A binder for this site on an archaeal family 4 glycosyltransferase has to satisfy two kinds of chemistry at once. Helices and loops present a broad spread of aromatic and aliphatic side chains, and right beside them runs a rim rich in arginine and lysine. Greasy surfaces gain from being shielded from water, while charged and polar groups pay for burial unless they find a partner.

The target sequence is: MKLLVLTSRYTATRDIISEDFGRQTRLFSALAKRGHTIHFYCADYRKRESRNTTLHGIKVLIRPFGIFSAAGFCSGLVRQLRKEWYDALVATSDPLWGVVGRWAARKAGTRLVYDLHDNYETYATYSLPFMHVLERKAIRDADAITTVSHSLGRKIAPMRKENVFVAENGADMKLFRPLPRERCRKALGLPARAKLIGYMGSIQRSQGIDVLLEAFAGLRKDNPDLLLVIAGRFYGDEEKYLELTQEGVRYLGSLNQGEVVKLINACDAVVVPNRKNAFTEYCFPYKVVEYMACNVPIVATRVGDVALLLSRFKESLCEPDDAEGMAAALKRQLGKGRIPYRKHVRGNTWDAVAGEFEKALAVIGRRGKSGPVKGKGF

The starting design, a helical minibinder of 69 residues, is: SGYDNPDFRKFLRYLLEHKTPREIRDSMIIFLIFYPFFFEDDDDFTDEDDRSYYSAKRDMLRYLRENFG

Folding the sequences together gives this model.
Amino acid sequence: MKLLVLTSRYTATRDIISEDFGRQTRLFSALAKRGHTIHFYCADYRKRESRNTTLHGIKVLIRPFGIFSAAGFCSGLVRQLRKEWYDALVATSDPLWGVVGRWAARKAGTRLVYDLHDNYETYATYSLPFMHVLERKAIRDADAITTVSHSLGRKIAPMRKENVFVAENGADMKLFRPLPRERCRKALGLPARAKLIGYMGSIQRSQGIDVLLEAFAGLRKDNPDLLLVIAGRFYGDEEKYLELTQEGVRYLGSLNQGEVVKLINACDAVVVPNRKNAFTEYCFPYKVVEYMACNVPIVATRVGDVALLLSRFKESLCEPDDAEGMAAALKRQLGKGRIPYRKHVRGNTWDAVAGEFEKALAVIGRRGKSGPVKGKGF
Amino acid sequence: SGYDNPDFRKFLRYLLEHKTPREIRDSMIIFLIFYPFFFEDDDDFTDEDDRSYYSAKRDMLRYLRENFG
Repeated sequence: MKLLVLTSRYTATRDIISEDFGRQTRLFSALAKRGHTIHFYCADYRKRESRNTTLHGIKVLIRPFGIFSAAGFCSGLVRQLRKEWYDALVATSDPLWGVVGRWAARKAGTRLVYDLHDNYETYATYSLPFMHVLERKAIRDADAITTVSHSLGRKIAPMRKENVFVAENGADMKLFRPLPRERCRKALGLPARAKLIGYMGSIQRSQGIDVLLEAFAGLRKDNPDLLLVIAGRFYGDEEKYLELTQEGVRYLGSLNQGEVVKLINACDAVVVPNRKNAFTEYCFPYKVVEYMACNVPIVATRVGDVALLLSRFKESLCEPDDAEGMAAALKRQLGKGRIPYRKHVRGNTWDAVAGEFEKALAVIGRRGKSGPVKGKGF
Repeated sequence: SGYDNPDFRKFLRYLLEHKTPREIRDSMIIFLIFYPFFFEDDDDFTDEDDRSYYSAKRDMLRYLRENFG
């Protein structure tokens, strides 16, 4: 099929094009490899560029989006849909694109797939006036919806009649794999004989690192040689409240993916201590999949789809906001060697996710293209 | 406040708490330029949505007149 993908240039503050980052680049690259023609219509609200480029064989149309260019961006989208035949418009990355995408698809007579990357009710753009009305219409009127998680799918399904499909996030199973622990520790300059707990990700209280620090302090009373290794970036002003120089805690800064894989494999246990909130309940827990791919013992809070991923490994689960429960789970997991998680996530590849996404595209193909939409016009 | 529309009141409260006067003005101008695409140029709205939208637009235009000329 031929798809135009309406997306922000930025996700989680990162440039998805220049950094080769995010669901958009991974999923639609995998679809391109499966024989689909993929074009991006990409909103640039920071640099406000107007240029064309390519990424993994995807034609990328970067267009400015700001106070003076927003109307031009939207009319340009309709012109692009009319200029070239597309089997569908895919709106993704932000609730604003669900709204714009619904409008543009109706104007051009194009089918709409609305891809829910997260719970968009937690995004800053959702606080714009009437976004709850406009986005609900996008959810109702899209020809198909894809959701990043099963919990999000269950949230969305009652809001429309049919055609809600789960298309999760994939993992790089060639990169994330079991590696020799001693070699990984040597490469990172970590002690060969210590018990290591690892945390990798955004350093912020909403992800529960404060609960982990409390659990670690409790464990260290009986195990003074226990180490906690932290990698990632501080979110906002969290540096003010989180002291990462305390005894037994080692902060490694921000790591690239190759270094992250080594750190996972260097640890005796890795932790996903997420709090329960409107974001974490519906997100895809990609770190849990990556950790499972490495067979390293996991302690993860029972939030959203984490319980589904670890349903066969209940000793890996603990309750959110419970430092004593987390410490008990860590004590159990630190005594274990490698756990055979990988066989349960080996199939969680971007190619497999592209196959799930194709189920939504199959619905588009059966219905054919909509007729011209009669509107008030521009 | 004296503004009738609850979505406008919520939006104004947010803007007053987080934005400068210039940013408030610019956000309201964006609404007045951009939102007609989705409300005024779309025939798939209920009478309730239409009345609420136009009520908010009226309140927003009044705020701009009273605070920015």

All structures and effects described here come from computational assessment of the interface, and none from experiment. Each variant is made from the baseline, meaning the best design so far, and is judged against it.

A56S adds a hydroxyl to Ala56, which sits in the binder's third helix against the target's Phe130. The substitution is expected to hurt and is dropped. The variant has no reliably predicted pose, so its contacts are unknown, but a polar group may be unwelcome beside that aromatic ring.

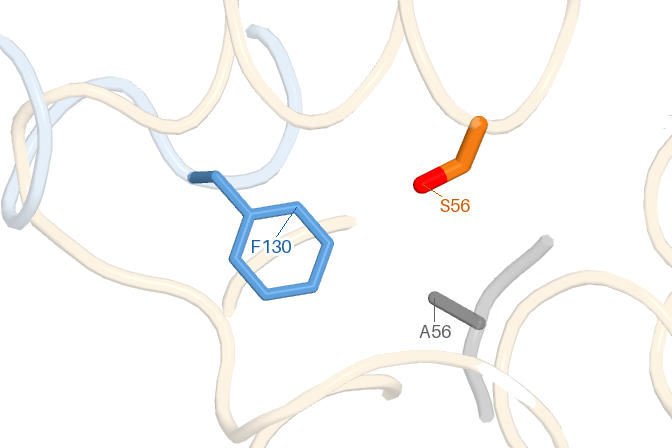
A56S is laid onto the earlier design's pose beside target Phe130, with the old side chain in gray, the new one in orange and the target in blue. Throughout, dashed lines are the polar contacts of just the one model drawn; the discussion ignores those that don't recur across predictions.

F38P puts proline in the second helix, where Phe38 nestles among the target's Val99, Val100, Trp103 and Leu134. This too is expected to hurt, so phenylalanine stays. No convincing complex emerges. Proline removes a large hydrophobic surface and cannot donate a helical hydrogen bond, and either could explain the loss.

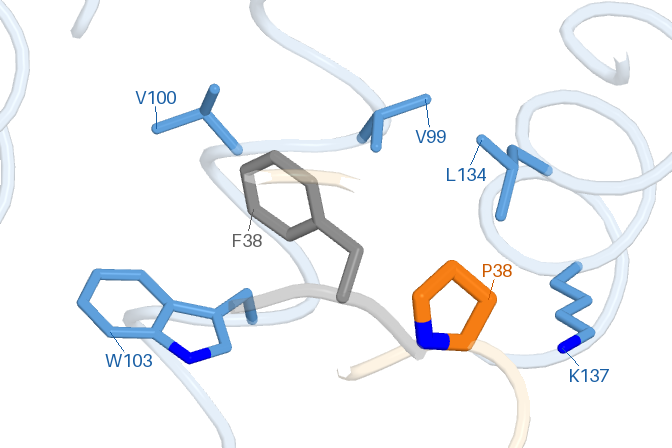
F38P is shown with target Val99, Val100, Trp103 and Leu134.

Earlier in that helix, Asp26 rests on the target's Ile67, and D26Q makes it longer and neutral. Little difference is expected, and the baseline stands. Glutamine touches the same isoleucine, which suggests that this contact does not depend on charge.

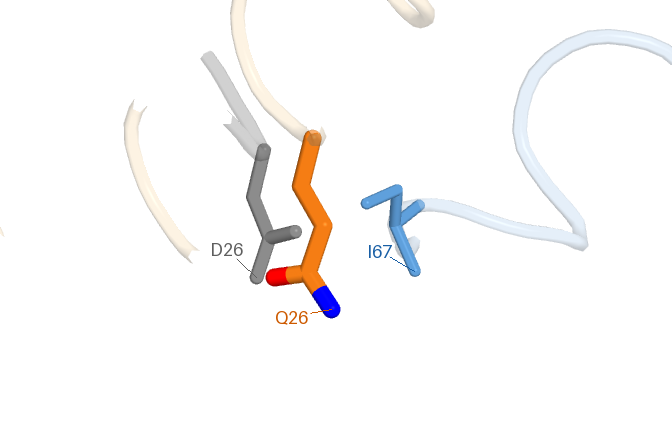
D26Q is shown next to target Ile67.

D7E lengthens an acid in the first helix that lies against the target's Phe130. It is expected to help, and the variant becomes the baseline. Glu7 keeps the contact and adds a hydrogen bond to the backbone of Phe130. The extra methylene probably brings the carboxylate within reach.

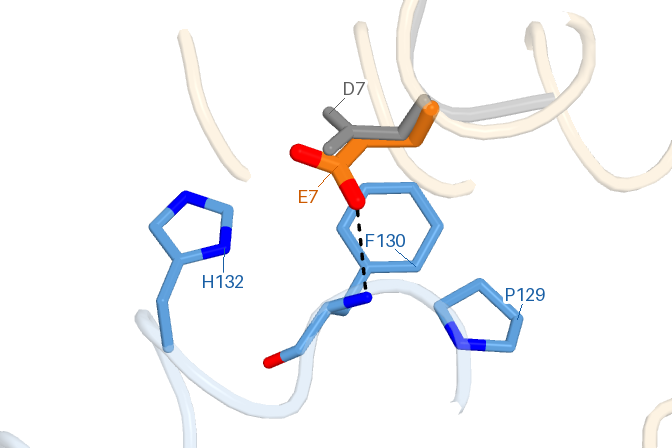
D7E is shown with target Pro129, Phe130 and His132.

E7L trades that glutamate, which both touches and hydrogen-bonds to Phe130, for a hydrocarbon side chain. The trade is expected to hurt, and Glu7 remains. The binder can no longer be placed with confidence, though leucine's inability to form the hydrogen bond is a plausible cause.

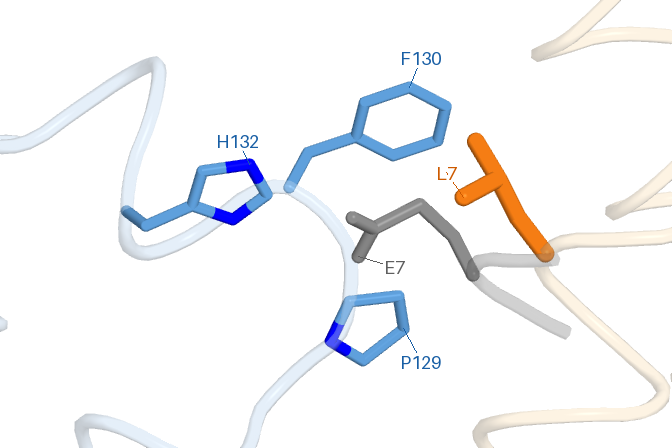
E7L is shown with target Pro129, Phe130 and His132.

Tyr35, in the binder's second helix, touches the target's Pro129, Phe130 and Leu134 and hydrogen-bonds to the Pro129 backbone. Shrinking it with Y35V is expected to hurt, so the tyrosine is retained. Valine only grazes Leu134. The position seems to need the ring's reach, the hydroxyl, or both.

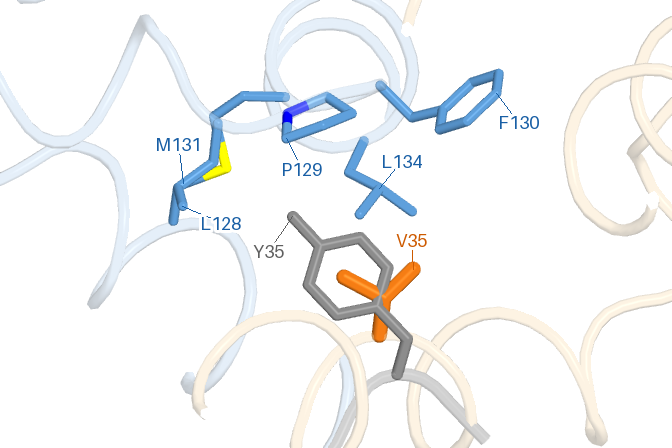
Y35V is shown with target Leu134 and the loop from Leu128 to Met131.

I33Q changes a second-helix isoleucine that has no lasting contact with the target. Glutamine is expected to help and is carried forward. It merely brushes the target's Ile67, while binder Asp44 loses a salt bridge to target Arg102, so the contacts do not explain the gain. Perhaps a polar group suits this lightly engaged position better.

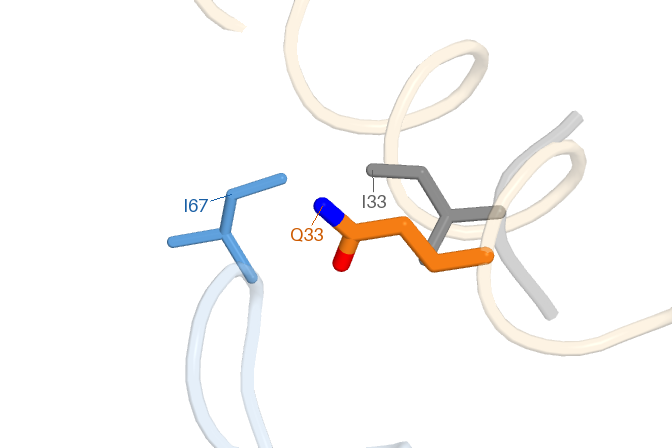
I33Q is shown near target Ile67.

In the third helix, D49E extends an aspartate that just skims the target's Val133. The longer acid is expected to help and joins the baseline. Glu49 forms a salt bridge with the target's Lys137, likely thanks to its added reach. Nearby, binder Asp44 swaps a bridge to Lys137 for one to Arg102, and binder Phe45 leaves Val133.

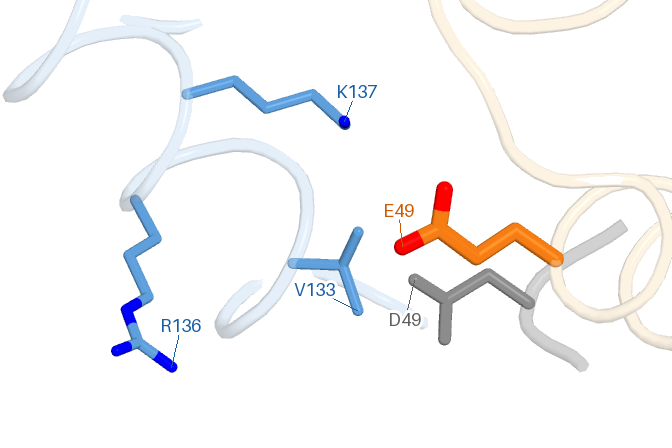
D49E is shown with target Val133, Arg136 and Lys137.

D44E applies the same extension in the binder's loop. Asp44 pairs with the target's Arg102 and Arg140, makes a backbone hydrogen bond to Lys137, and sits near the like-charged Asp141. Here the extension is expected to hurt and is not kept. Glu44 preserves those interactions and adds a bridge to target Arg106, while Phe45 regains Val133. The contacts leave the loss unexplained, a reminder that an extra salt bridge need not improve a design.

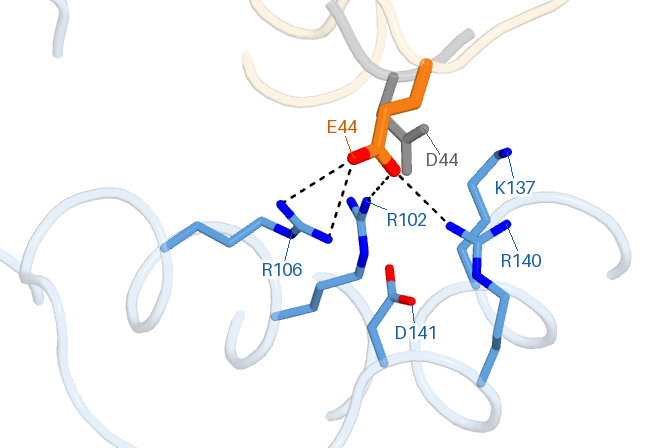
D44E is shown among target Arg102, Arg106, Lys137, Arg140 and Asp141.

In the current baseline, Gln33 hydrogen-bonds to the backbone of target Ile67, and Q33N shortens its side chain. The change is expected to be about neutral, leaving glutamine in place. Asn33 makes no persistent contact, while binder Glu49 settles against Val133. That hydrogen bond thus appears dispensable, which fits the idea that polarity is what counts here.

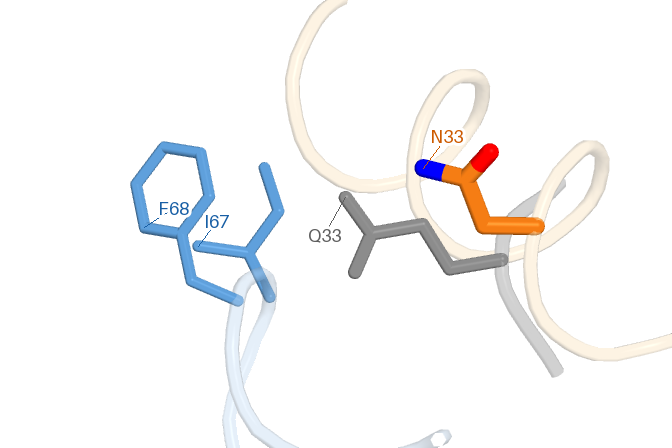
Q33N is shown with target Ile67 and Phe68.

E7F places an aromatic ring where Glu7 contacts the target's Phe130 and bonds to its backbone. It is expected to hurt badly and is discarded. Phe7 still touches Phe130, but the hydrogen bond is gone, and binder Phe37 loses contact with target Cys74. Aspartate, leucine and phenylalanine all trail glutamate, pointing to a need for a hydrogen-bonding group with enough reach.

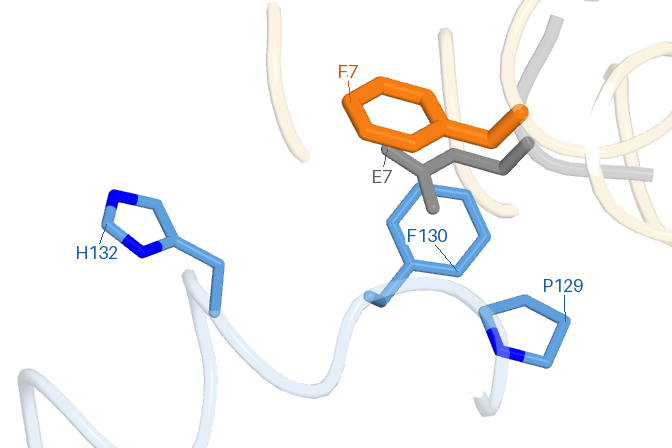
E7F is shown with target Pro129, Phe130 and His132.

Phe34, in the second helix, lies against the target's Phe65, Ala70, Cys74 and Leu96. F34I substitutes a smaller, branched side chain. This is expected to help greatly, giving a new baseline. Ile34 keeps only Ala70 and Cys74, but binder Ile30 and Gln33 now reach Ala70, and Gln33 hydrogen-bonds to its backbone. The Glu49 bridge to Lys137 is lost. Removing bulk may let the helix seat more closely, so that the benefit appears at neighboring residues.

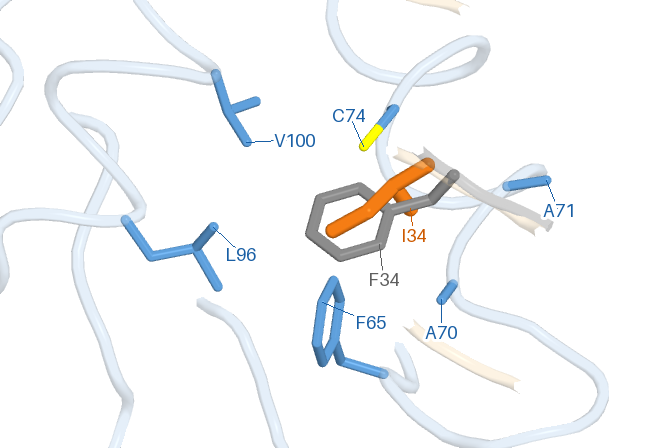
F34I is shown with target Phe65, Ala70, Ala71, Cys74, Leu96 and Val100.

F31V + F45V trims two binder rings together. Phe31, in the second helix, touches the target's Pro129, and Phe45, in the loop, touches Leu134 and Lys137. The pair is expected to help, and both are adopted. Val31 holds on to Pro129, whereas Val45 scarcely meets Lys137. Binder Asp43 gains a bridge to Arg106, and Glu49 regains its bridge to Lys137 as Asp44 loses one there. Smaller side chains may let the acids rearrange, but neither substitution can be credited alone.

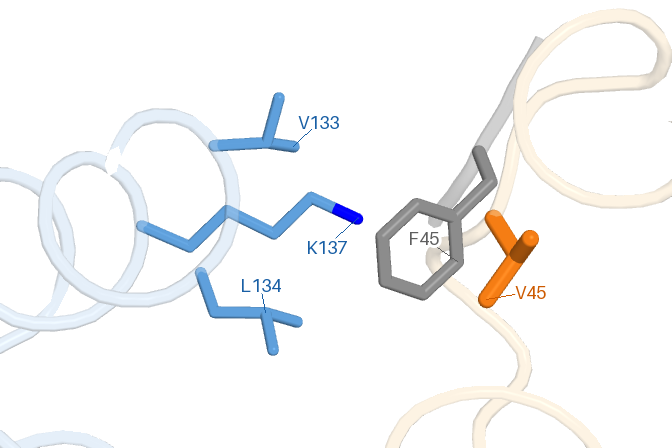
F45V is shown with target Val133, Leu134 and Lys137.

D44T removes the charge from Asp44, which still bridges the target's Arg102 and Arg140, bonds to Lys137 and lies near Asp141. It is expected neither to help nor to hurt appreciably, so aspartate stays. Thr44 hydrogen-bonds to Arg102 and Lys137. Binder Asp41 gains packing against target Lys107, and binder Asp42 loses its bridge to Arg106. Relief of the repulsion from Asp141 may offset the lost salt bridges.

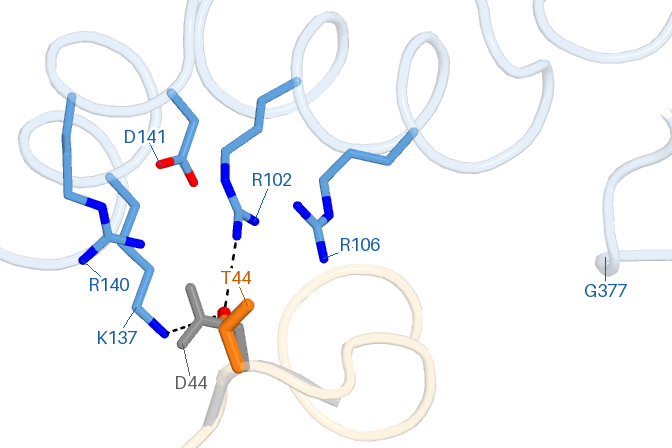
D44T is shown among target Arg102, Arg106, Lys137, Arg140 and Asp141.

The best design overall carries D7E + F31V + I33Q + F34I + F45V + D49E. Together these are expected to help greatly relative to the start, and the interface is predicted with confidence.

Its sequence is: SGYDNPEFRKFLRYLLEHKTPREIRDSMIIVLQIYPFFFEDDDDVTDEEDRSYYSAKRDMLRYLRENFG

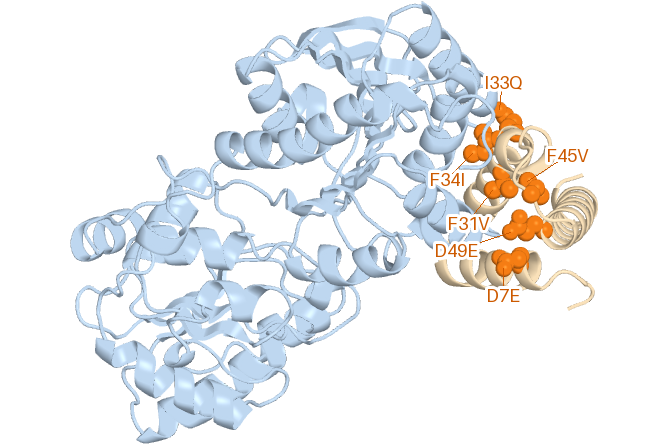
The final complex shows the target in pale blue and the binder in pale orange, with side chains that differ from the start as orange spheres.

The predictions favor a binder whose second helix covers the target's hydrophobic surface with carefully sized side chains. Binder Phe38 lies against target Val99, Val100, Trp103 and Leu134, and Tyr35 supplies both a ring and a hydrogen bond at the Pro129 loop. Binder Ile30, Phe37 and Phe39 extend that face, though they were not varied. Position 34 does much better with isoleucine than phenylalanine, and valines at 31 and 45 are favored as a pair.

Around this core, the predictions favor glutamate at binder position 7 to reach the Phe130 backbone, a polar amide at 33, and glutamate at 49 facing Lys137. An acidic loop from Asp41 to Asp44 meets the target's basic rim, although threonine serves about as well at 44, as does glutamine at 26 in the second helix. They argue against leucine or phenylalanine at 7, valine at 35, proline at 38, the longer acid at 44, and a hydroxyl where Ala56 meets the target's Phe130.